# Antibody Fv designs against Cas2

The target is the CRISPR-associated endoribonuclease Cas2 from Chromatiaceae.

Target sequence: MAFYLVCFDITEDRARYRVGAALLDYGTRVQRSVFEIEVPSGAELERLREAISQELAEDDDCRFYALCKTCRRRSTDTNGERVAYLPAAVLI

Starting Fv: VH: EVQLQQSGPELVKPGASVKISCKASGYTFTVRRINWVKQSHGKSLEWIGDINLYTGGTSYNQKFKARATLTVDKSSSTAYMELRSLTSEDSAVYYCVKYIPRLGSNGDTVVWGTGTTVTVSS VL: DIVMTQSPASLAVSLGQRATISCRASKSESGYGKIVIHWYQQKPGQPPKLLIYLNSDLASGVPVRFSGSGSGTDFTLNIHPVEEEDVATYYCQHPTDEPYTFGSGTKLEIK

This is the structural model for those sequences.
Amino acid sequence: MAFYLVCFDITEDRARYRVGAALLDYGTRVQRSVFEIEVPSGAELERLREAISQELAEDDDCRFYALCKTCRRRSTDTNGERVAYLPAAVLI
Amino acid sequence: EVQLQQSGPELVKPGASVKISCKASGYTFTVRRINWVKQSHGKSLEWIGDINLYTGGTSYNQKFKARATLTVDKSSSTAYMELRSLTSEDSAVYYCVKYIPRLGSNGDTVVWGTGTTVTVSS
Amino acid sequence: DIVMTQSPASLAVSLGQRATISCRASKSESGYGKIVIHWYQQKPGQPPKLLIYLNSDLASGVPVRFSGSGSGTDFTLNIHPVEEEDVATYYCQHPTDEPYTFGSGTKLEIK
């Protein structure tokens, strides 16, 4: 499992909506174009990146920032509340 | 092809609770988000909330937040919606729904569950 | 919340003619950008079925006699020519920002 902060700049409404919906399958939208996701494998990540790249126009951009465990633990919002956190889906 | 099979009809008394299941088949359970929608007879559709079956994260329509609980059993690929403190206004068909974007092509789909009729009788 | 106002509530159309269904959003933008809409068809006793997504794209297996158009706050579903199998209720939905909201439905009948 690897955690990513994903942010994009996509101008076309159709593409922006579809990319956002795909990212929501892996995590949570935390700002307008910013998502916190967890990806189960490197193969799944590569498939996701490739699929997103096919939606991007030449001036569009989508960035995946890998966050290590330590960096996530230190991450907060302006109120000091913890961010970069996804609860486990097991045993609900 | 993705399919969403829901539990059968429920007849319940006012004040009781109901728990509806939605079992997914036809794709891996590891990454998905399921929405729940209410359709009252003679009324429009209302979004209740959604759950991410991988992360357990939920979002709720404020109208339902006090009485609805969305949960998941990842091992069985099954989502659940519990609705508490039922009144006659809760008599409806309830659907689980999944939007599937097909990035890089055409042919996005929306899969609707089979529907679960809940009847609240006094 | 974005309110979706759908008209007419019911519509009777002769076979082979055009049916036009309107959907108006209370805003043209959400917190996540300009809104898009989906159209659903629901036949009695069945779940809804996706007809048109992202304003104008046909869902798989949907005949070309269905078309969607519009942007901003005004959206339209057209059916031309209308056939017997089109008897159903049609709903628009805005899926862009929570809470996701639906129009009240348009019941299409053959006269």

All structures and binding effects here are computed, and none has been measured. Antibody residues carry H: (heavy) or L: (light) and are numbered sequentially along each chain; target residues have no prefix.

## Glutamate in place of H:Leu103, aspartate in place of L:Leu54

In the starting design, the first parent, H:Leu103 of CDR-H3 rests against Arg18, Ala22, Ala51, Ile52 and Glu55. L:Leu54 of CDR-L2 meets Arg14, Tyr17 and Arg18.

Predicted affinity is far lower, and the parent stays. The model cannot place this design reliably, perhaps because burying charges at greasy contacts is costly.

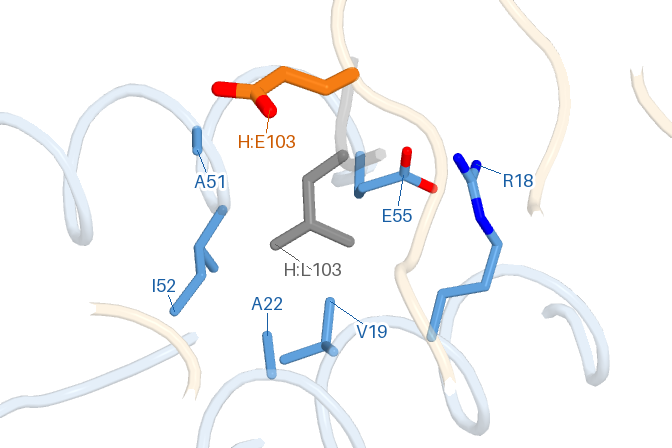
H:Glu103, overlaid on the parent's pose near Arg18, Ile52 and Glu55, with the old side chain gray, the new one orange and target residues blue. Throughout, dashed lines are the polar contacts of just the one model drawn; only those that persist from model to model count as bonds in the text.

## Tryptophan in place of H:Val31, glutamate in place of L:Tyr32, leucine in place of L:Gly33

H:Val31 has no lasting contact. In CDR-L1, L:Tyr32 lies against Arg29 and Arg32, and L:Gly33 grazes Arg16.

The replacements are predicted to be damaging and are dropped. Tryptophan finds no steady partner, and the other new residues only brush arginines. Losing the tyrosine's broad packing surface may be the cost.

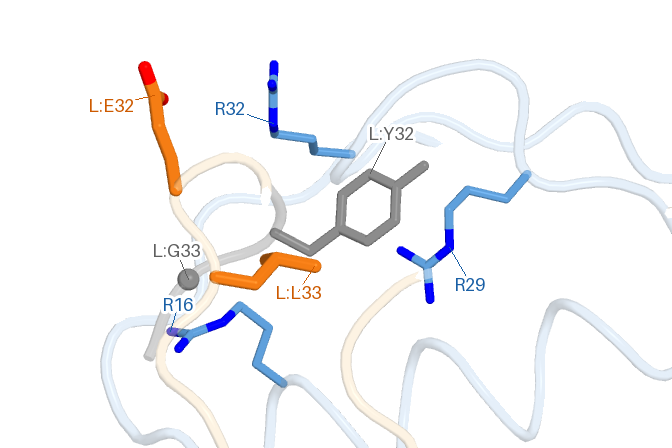
L:Glu32 and L:Leu33 near Arg16, Arg29 and Arg32, with the parent overlaid on the new pose.

## Valine in place of both L:Leu54 and L:Pro95

L:Leu54 touches Arg14, Tyr17 and Arg18, while L:Pro95 of CDR-L3 sits against Tyr17.

This design is more likely to bind, by the model, and becomes the parent. The valines keep the same partners, and L:His38 now reaches Tyr17. Compact hydrophobic groups may let the light chain settle around that ring.

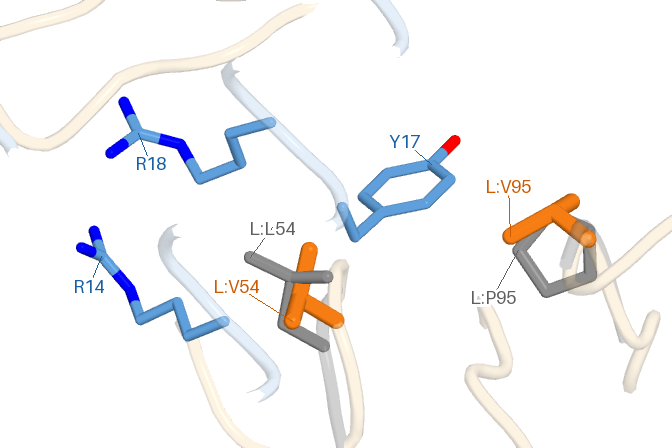
L:Val54 and L:Val95 with Arg14, Tyr17 and Arg18.

## Tyrosine in place of both L:Gly31 and L:Lys34

L:Gly31 skims Arg32, and L:Lys34 leans on Asp13.

Predicted affinity is about the same, so the parent stays. L:Tyr34 keeps the Asp13 contact, and L:Tyr31 adds packing and a backbone hydrogen bond with Arg32. Losing the salt bridge from L:Glu29 to Arg32 may cancel that gain.

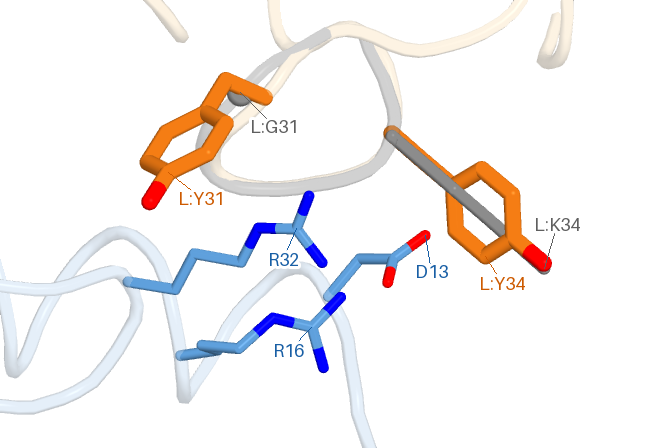
L:Tyr31 and L:Tyr34 with Asp13, Arg16 and Arg32.

## Valine in place of H:Pro101, phenylalanine in place of L:Lys34

H:Pro101 covers Ala21 and Ala22; L:Lys34 contacts Asp13.

The pair is predicted to be advantageous and is carried forward. H:Val101 meets Arg18 and Ala21, L:Phe34 touches Tyr17 as well as Asp13, and L:Tyr32 gains Arg16 and Tyr17. Aromatic packing around Tyr17 plausibly helps, though neither replacement is tested alone.

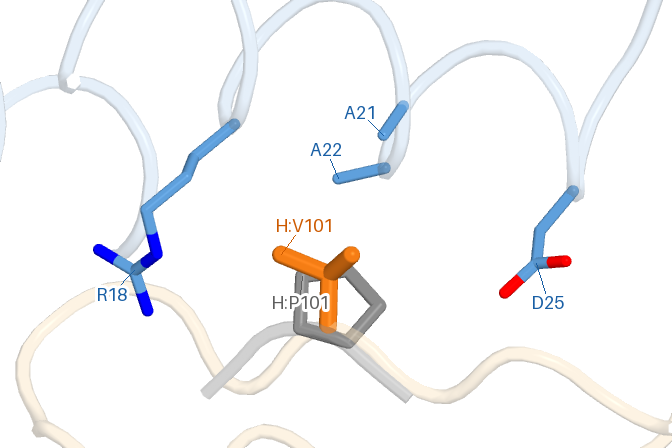
H:Val101 with Arg18, Ala21, Ala22 and Asp25.

## Asparagine in place of H:Arg32, serine in place of H:Gly57

H:Arg32 of CDR-H1 lies against Asp25 and Tyr26 and forms a salt bridge with Glu44. H:Gly57 has no steady partner.

Both are predicted to be tolerated, without gain, and the parent stays. Asparagine only grazes Asp25, and serine brushes Thr28 and Pro87, so the Glu44 bridge appears dispensable.

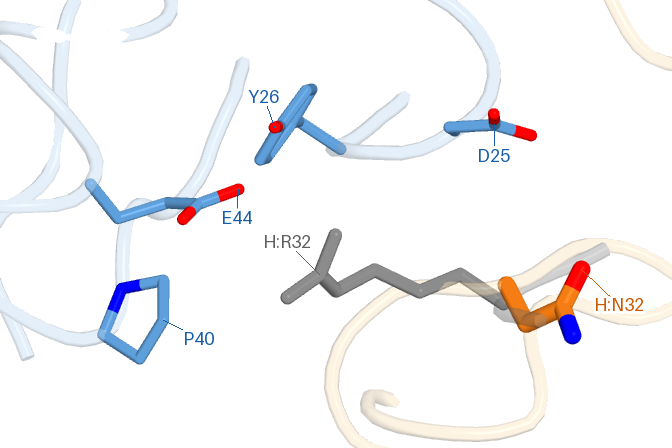
H:Asn32 with Asp25, Tyr26, Pro40 and Glu44.

## Glutamine in place of both H:Gly104 and L:Phe34

The backbone of H:Gly104 hydrogen-bonds to Glu55, and L:Phe34 contacts Asp13 and Tyr17.

By the model, this design is much less likely to bind, and it is set aside. H:Gln104 touches Ala51 and loses the Glu55 bond, while both L:Gln34 and L:Tyr32 lack contact with Tyr17. Either disruption could be responsible.

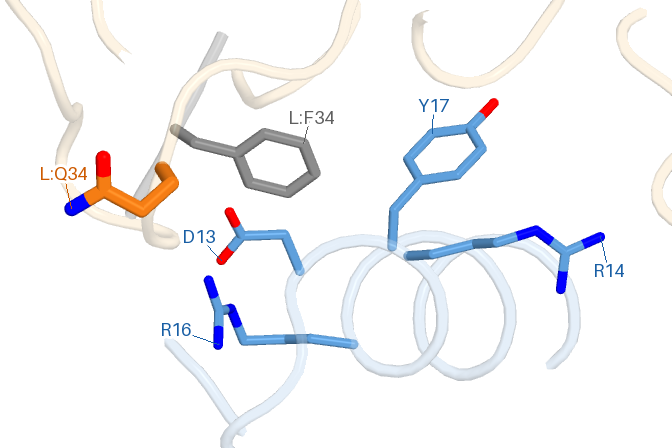
L:Gln34 with Asp13, Arg14, Arg16 and Tyr17.

## Serine in place of H:Lys98, glycine in place of L:Asp57

Each old residue forms a salt bridge, H:Lys98 with Asp25 and L:Asp57 with Arg14.

Predicted affinity hardly moves, and the parent is kept. The bridges disappear, but H:Arg33 pairs with Asp25 instead and may compensate.

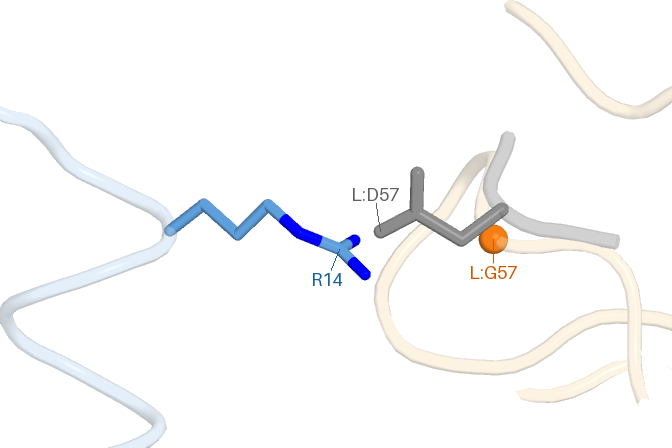
L:Gly57 beside Arg14.

## Glutamate in place of L:Tyr32, leucine in place of L:Phe34, arginine in place of L:Thr96

L:Tyr32 spans Arg16, Tyr17, Gly20 and Arg29. L:Phe34 meets Asp13 and Tyr17, and the L:Thr96 backbone bonds to Arg29.

The set is predicted to be severely damaging and is dropped. L:Glu32 forms a salt bridge with Arg32, L:Leu34 keeps only Asp13, and L:Arg96 has no steady partner. The new charge pair seems a poor substitute for aromatic packing.

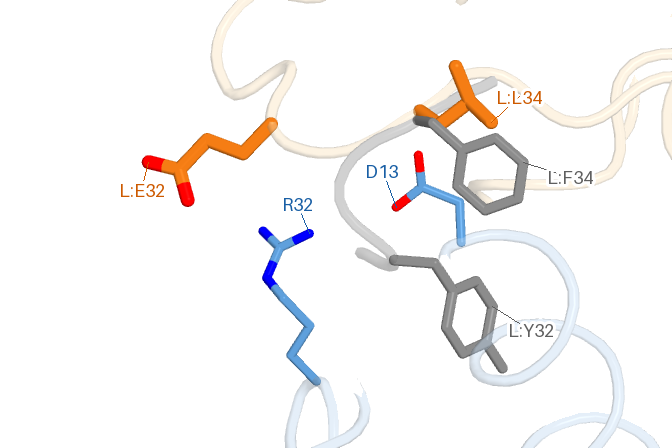
L:Glu32 and L:Leu34 near Asp13 and Arg32, with the parent overlaid on the new pose.

## Alanine in place of both H:Asp108 and L:Phe34

H:Asp108 forms a salt bridge with Arg18, and L:Phe34 rests on Asp13 and Tyr17.

Predicted affinity is much lower, leaving the parent in place. The bridge goes, L:Ala34 only grazes Asp13 and Arg16, and L:Tyr32 loses Arg16 and Tyr17. The phenylalanine may help position its neighbor, although the lost bridge could matter too.

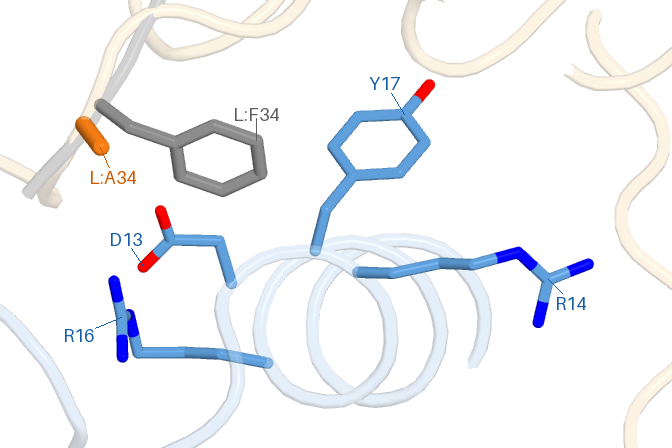
L:Ala34 with Asp13, Arg14, Arg16 and Tyr17.

## Tyrosine in place of H:Leu103, arginine in place of L:Tyr100

H:Leu103 sits between helices, reaching Arg18, Ala22, Ala51, Ile52 and Glu55. L:Tyr100 skims Leu24.

This design is far less likely to bind, by the model, and is discarded. L:Arg100 still skims Leu24, but H:Tyr103 keeps only Ala51 and Glu55, and neighboring backbone bonds to Glu55 and Arg18 vanish. The ring probably fits the site poorly.

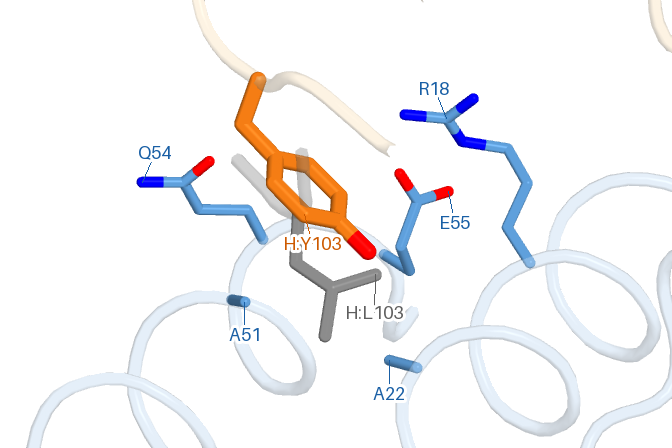
H:Tyr103 near Arg18, Ala22, Ala51 and Glu55, with the parent overlaid on the new pose.

## Isoleucine in place of H:Tyr54, arginine in place of L:Tyr32

H:Tyr54 of CDR-H2 touches Met1. L:Tyr32 bonds to Arg16 through its backbone and lies across Arg16, Tyr17, Gly20 and Arg29.

Predicted affinity is lower, so the parent stays. Isoleucine retains Met1, whereas L:Arg32 gives up the tyrosine's contacts and sits near the target's Arg29 and Arg32, which probably repel it.

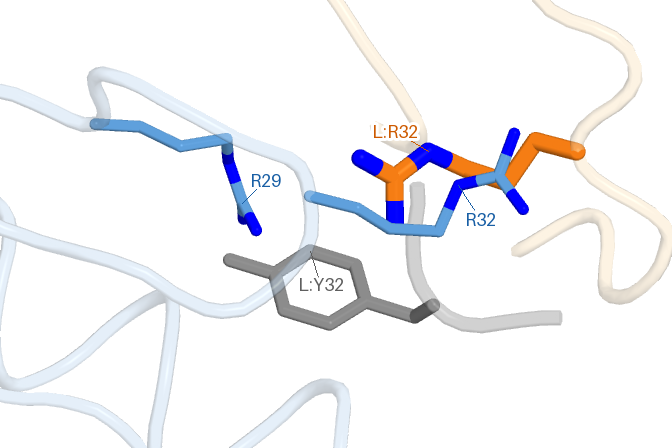
L:Arg32 near the target's Arg29 and Arg32, with the parent overlaid on the new pose.

## Valine in place of H:Tyr54, arginine in place of H:Ser105

H:Tyr54 contacts Met1, and the H:Ser105 backbone bonds to Arg18.

The replacements are predicted to be neutral and are not kept. Both contacts survive, suggesting that neither needs the original side chain.

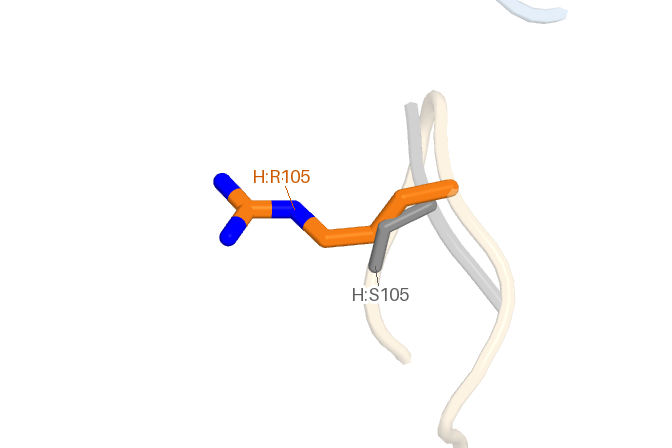
H:Arg105, with no target residue close enough to draw.

## Valine in place of H:Leu103, histidine in place of H:Asn106, valine in place of L:Ser30

H:Leu103 bridges Arg18 and Ala22 to Ala51, Ile52 and Glu55. H:Asn106 hydrogen-bonds to Arg14, and L:Ser30 brushes Arg32.

The model makes this design less likely to bind, and the parent stays. H:Val103 loses Arg18, H:His106 loses the Arg14 bond, and L:Val30 has no steady contact. Valine may be too short to fill the leucine's site.

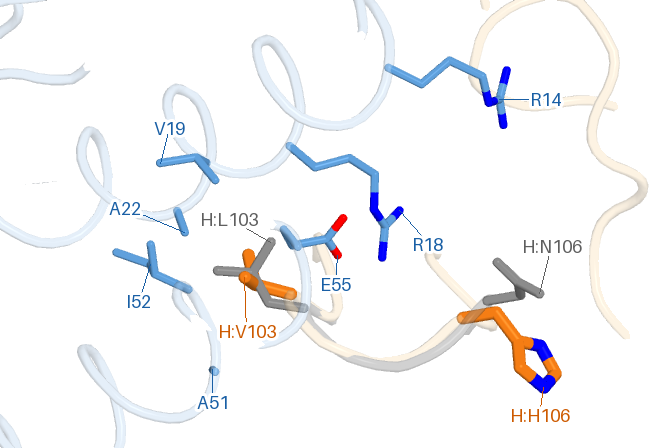
H:Val103 and H:His106 with Arg14, Arg18, Ala22, Ile52 and Glu55.

## Isoleucine in place of H:Arg33, arginine in place of H:Tyr54, phenylalanine in place of H:Leu103

H:Arg33 lies against Leu24, H:Tyr54 against Met1, and H:Leu103 between the helices bearing Arg18 and Ile52.

Together they are predicted to be very damaging and are dropped. H:Ile33 only grazes Leu24 and Asp25, while H:Arg54 adds a bond to the Tyr26 backbone. Like tyrosine, H:Phe103 misses Arg18 and Ile52, and the same neighboring backbone bonds go, again suggesting that a ring fits badly.

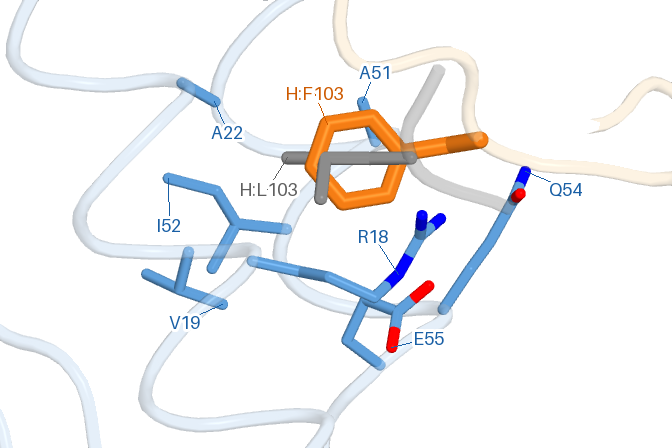
H:Phe103 with Arg18, Ala22, Ala51, Ile52 and Glu55.

## Glycine in place of H:Asn106, aspartate in place of L:Gly31, proline in place of L:Phe34

H:Asn106 bonds to Arg14, L:Gly31 skims Arg29 and Arg32, and L:Phe34 meets Asp13 and Tyr17.

Predicted affinity falls, and the parent is retained. The Arg14 bond goes, L:Asp31 merely brushes Arg32, and L:Pro34 keeps only Asp13. L:Tyr32 also lets go of Arg16, so proline may be reshaping the loop.

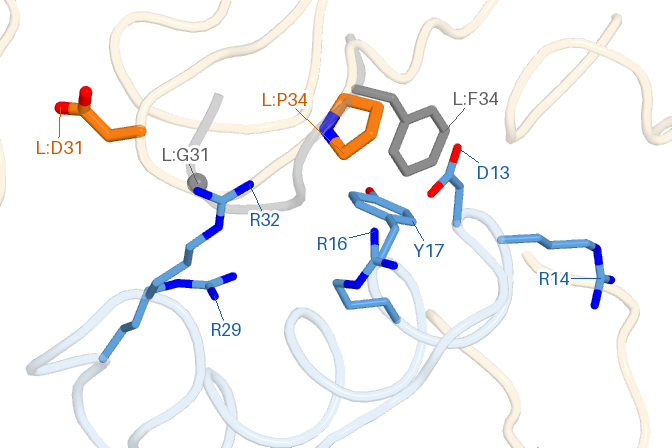
L:Asp31 and L:Pro34 with Asp13, Tyr17, Arg29 and Arg32.

## Asparagine in place of both H:Arg32 and L:Gly31, valine in place of H:Asn52

H:Arg32 contacts Asp25, Tyr26 and Glu44, H:Asn52 bonds to the Asp25 backbone, and L:Gly31 grazes Arg29 and Arg32.

Predicted affinity is higher, and this design becomes the parent. H:Asn32 and H:Val52 touch the target only lightly, but H:Val31 gains Tyr26 and Pro40, H:Tyr54 gains Glu38, and L:Asn31 rests on Arg29. The heavy-chain loops may seat better, though no single replacement can be credited.

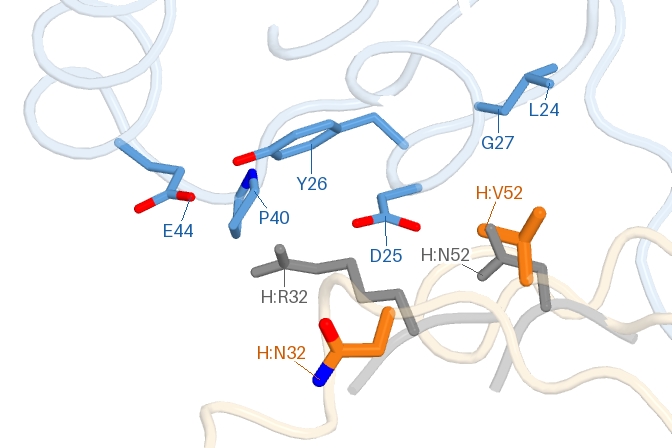
H:Asn32 and H:Val52 with Leu24, Asp25, Tyr26, Pro40 and Glu44.

## Aspartate in place of H:Leu103, tryptophan in place of L:Tyr32

H:Leu103 occupies its site between the helices. L:Tyr32 lies against Arg16, Tyr17 and Arg29, hydrogen-bonding to both arginines.

This design is much less likely to bind, by the model, and is not kept. L:Trp32 spreads onto Gly20, Leu24 and Phe35, but H:Asp103 has no steady contact and H:Gly104 loses Glu55. Emptying the leucine's site probably outweighs any added packing.

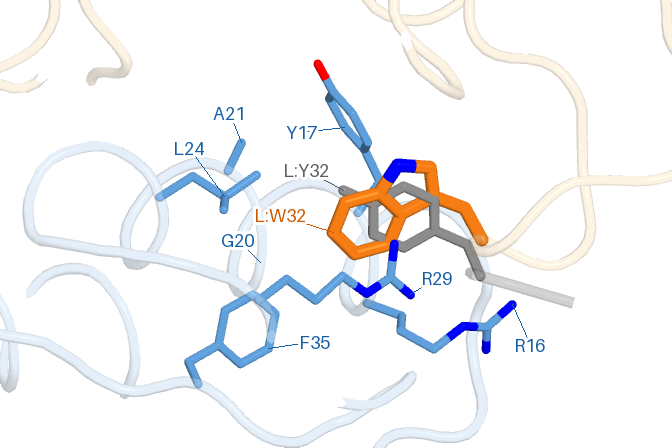
L:Trp32 with Arg16, Tyr17, Gly20, Leu24, Arg29 and Phe35.

## Final design and target preferences

The best design carries H:Asn32, H:Val52, H:Val101, L:Asn31, L:Phe34, L:Val54 and L:Val95. Its predicted affinity is far higher than the starting design's, and its interface is modelled with confidence.

Final Fv: VH: EVQLQQSGPELVKPGASVKISCKASGYTFTVNRINWVKQSHGKSLEWIGDIVLYTGGTSYNQKFKARATLTVDKSSSTAYMELRSLTSEDSAVYYCVKYIVRLGSNGDTVVWGTGTTVTVSS VL: DIVMTQSPASLAVSLGQRATISCRASKSESNYGFIVIHWYQQKPGQPPKLLIYVNSDLASGVPVRFSGSGSGTDFTLNIHPVEEEDVATYYCQHVTDEPYTFGSGTKLEIK

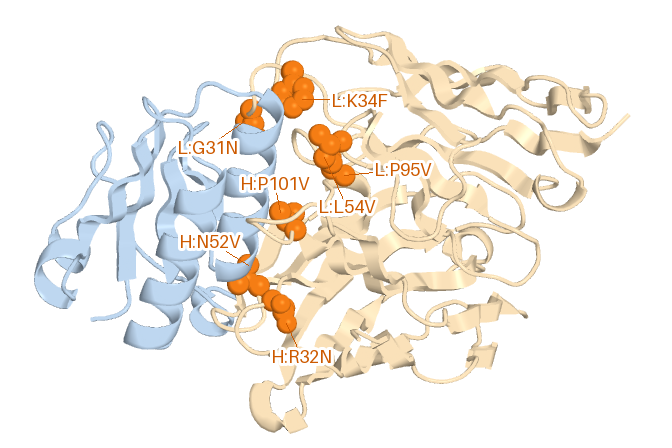
The final complex, with the target pale blue, the binder pale orange and side chains that differ from the start as orange spheres.

The predictions favor leucine at H:103, between Arg18, Ala22, Ala51, Ile52 and Glu55. Every design with an acidic, aromatic or shorter residue there fares worse, though always alongside other replacements. They also favor keeping H:Gly104, H:Asn106 and H:Asp108, which hold Glu55, Arg14 and Arg18.

Around Tyr17, the predictions favor aromatic L:Tyr32 and L:Phe34 with compact valines at L:54 and L:95. They argue against either charge at L:32 and against trading L:Phe34 for a smaller, nonaromatic residue. H:Tyr54 and H:Ser105 appear more permissive, and the salt bridges from H:Arg32, H:Lys98 and L:Asp57 seem expendable. Overall, the model prefers close nonpolar packing to charge pairs gained at its expense.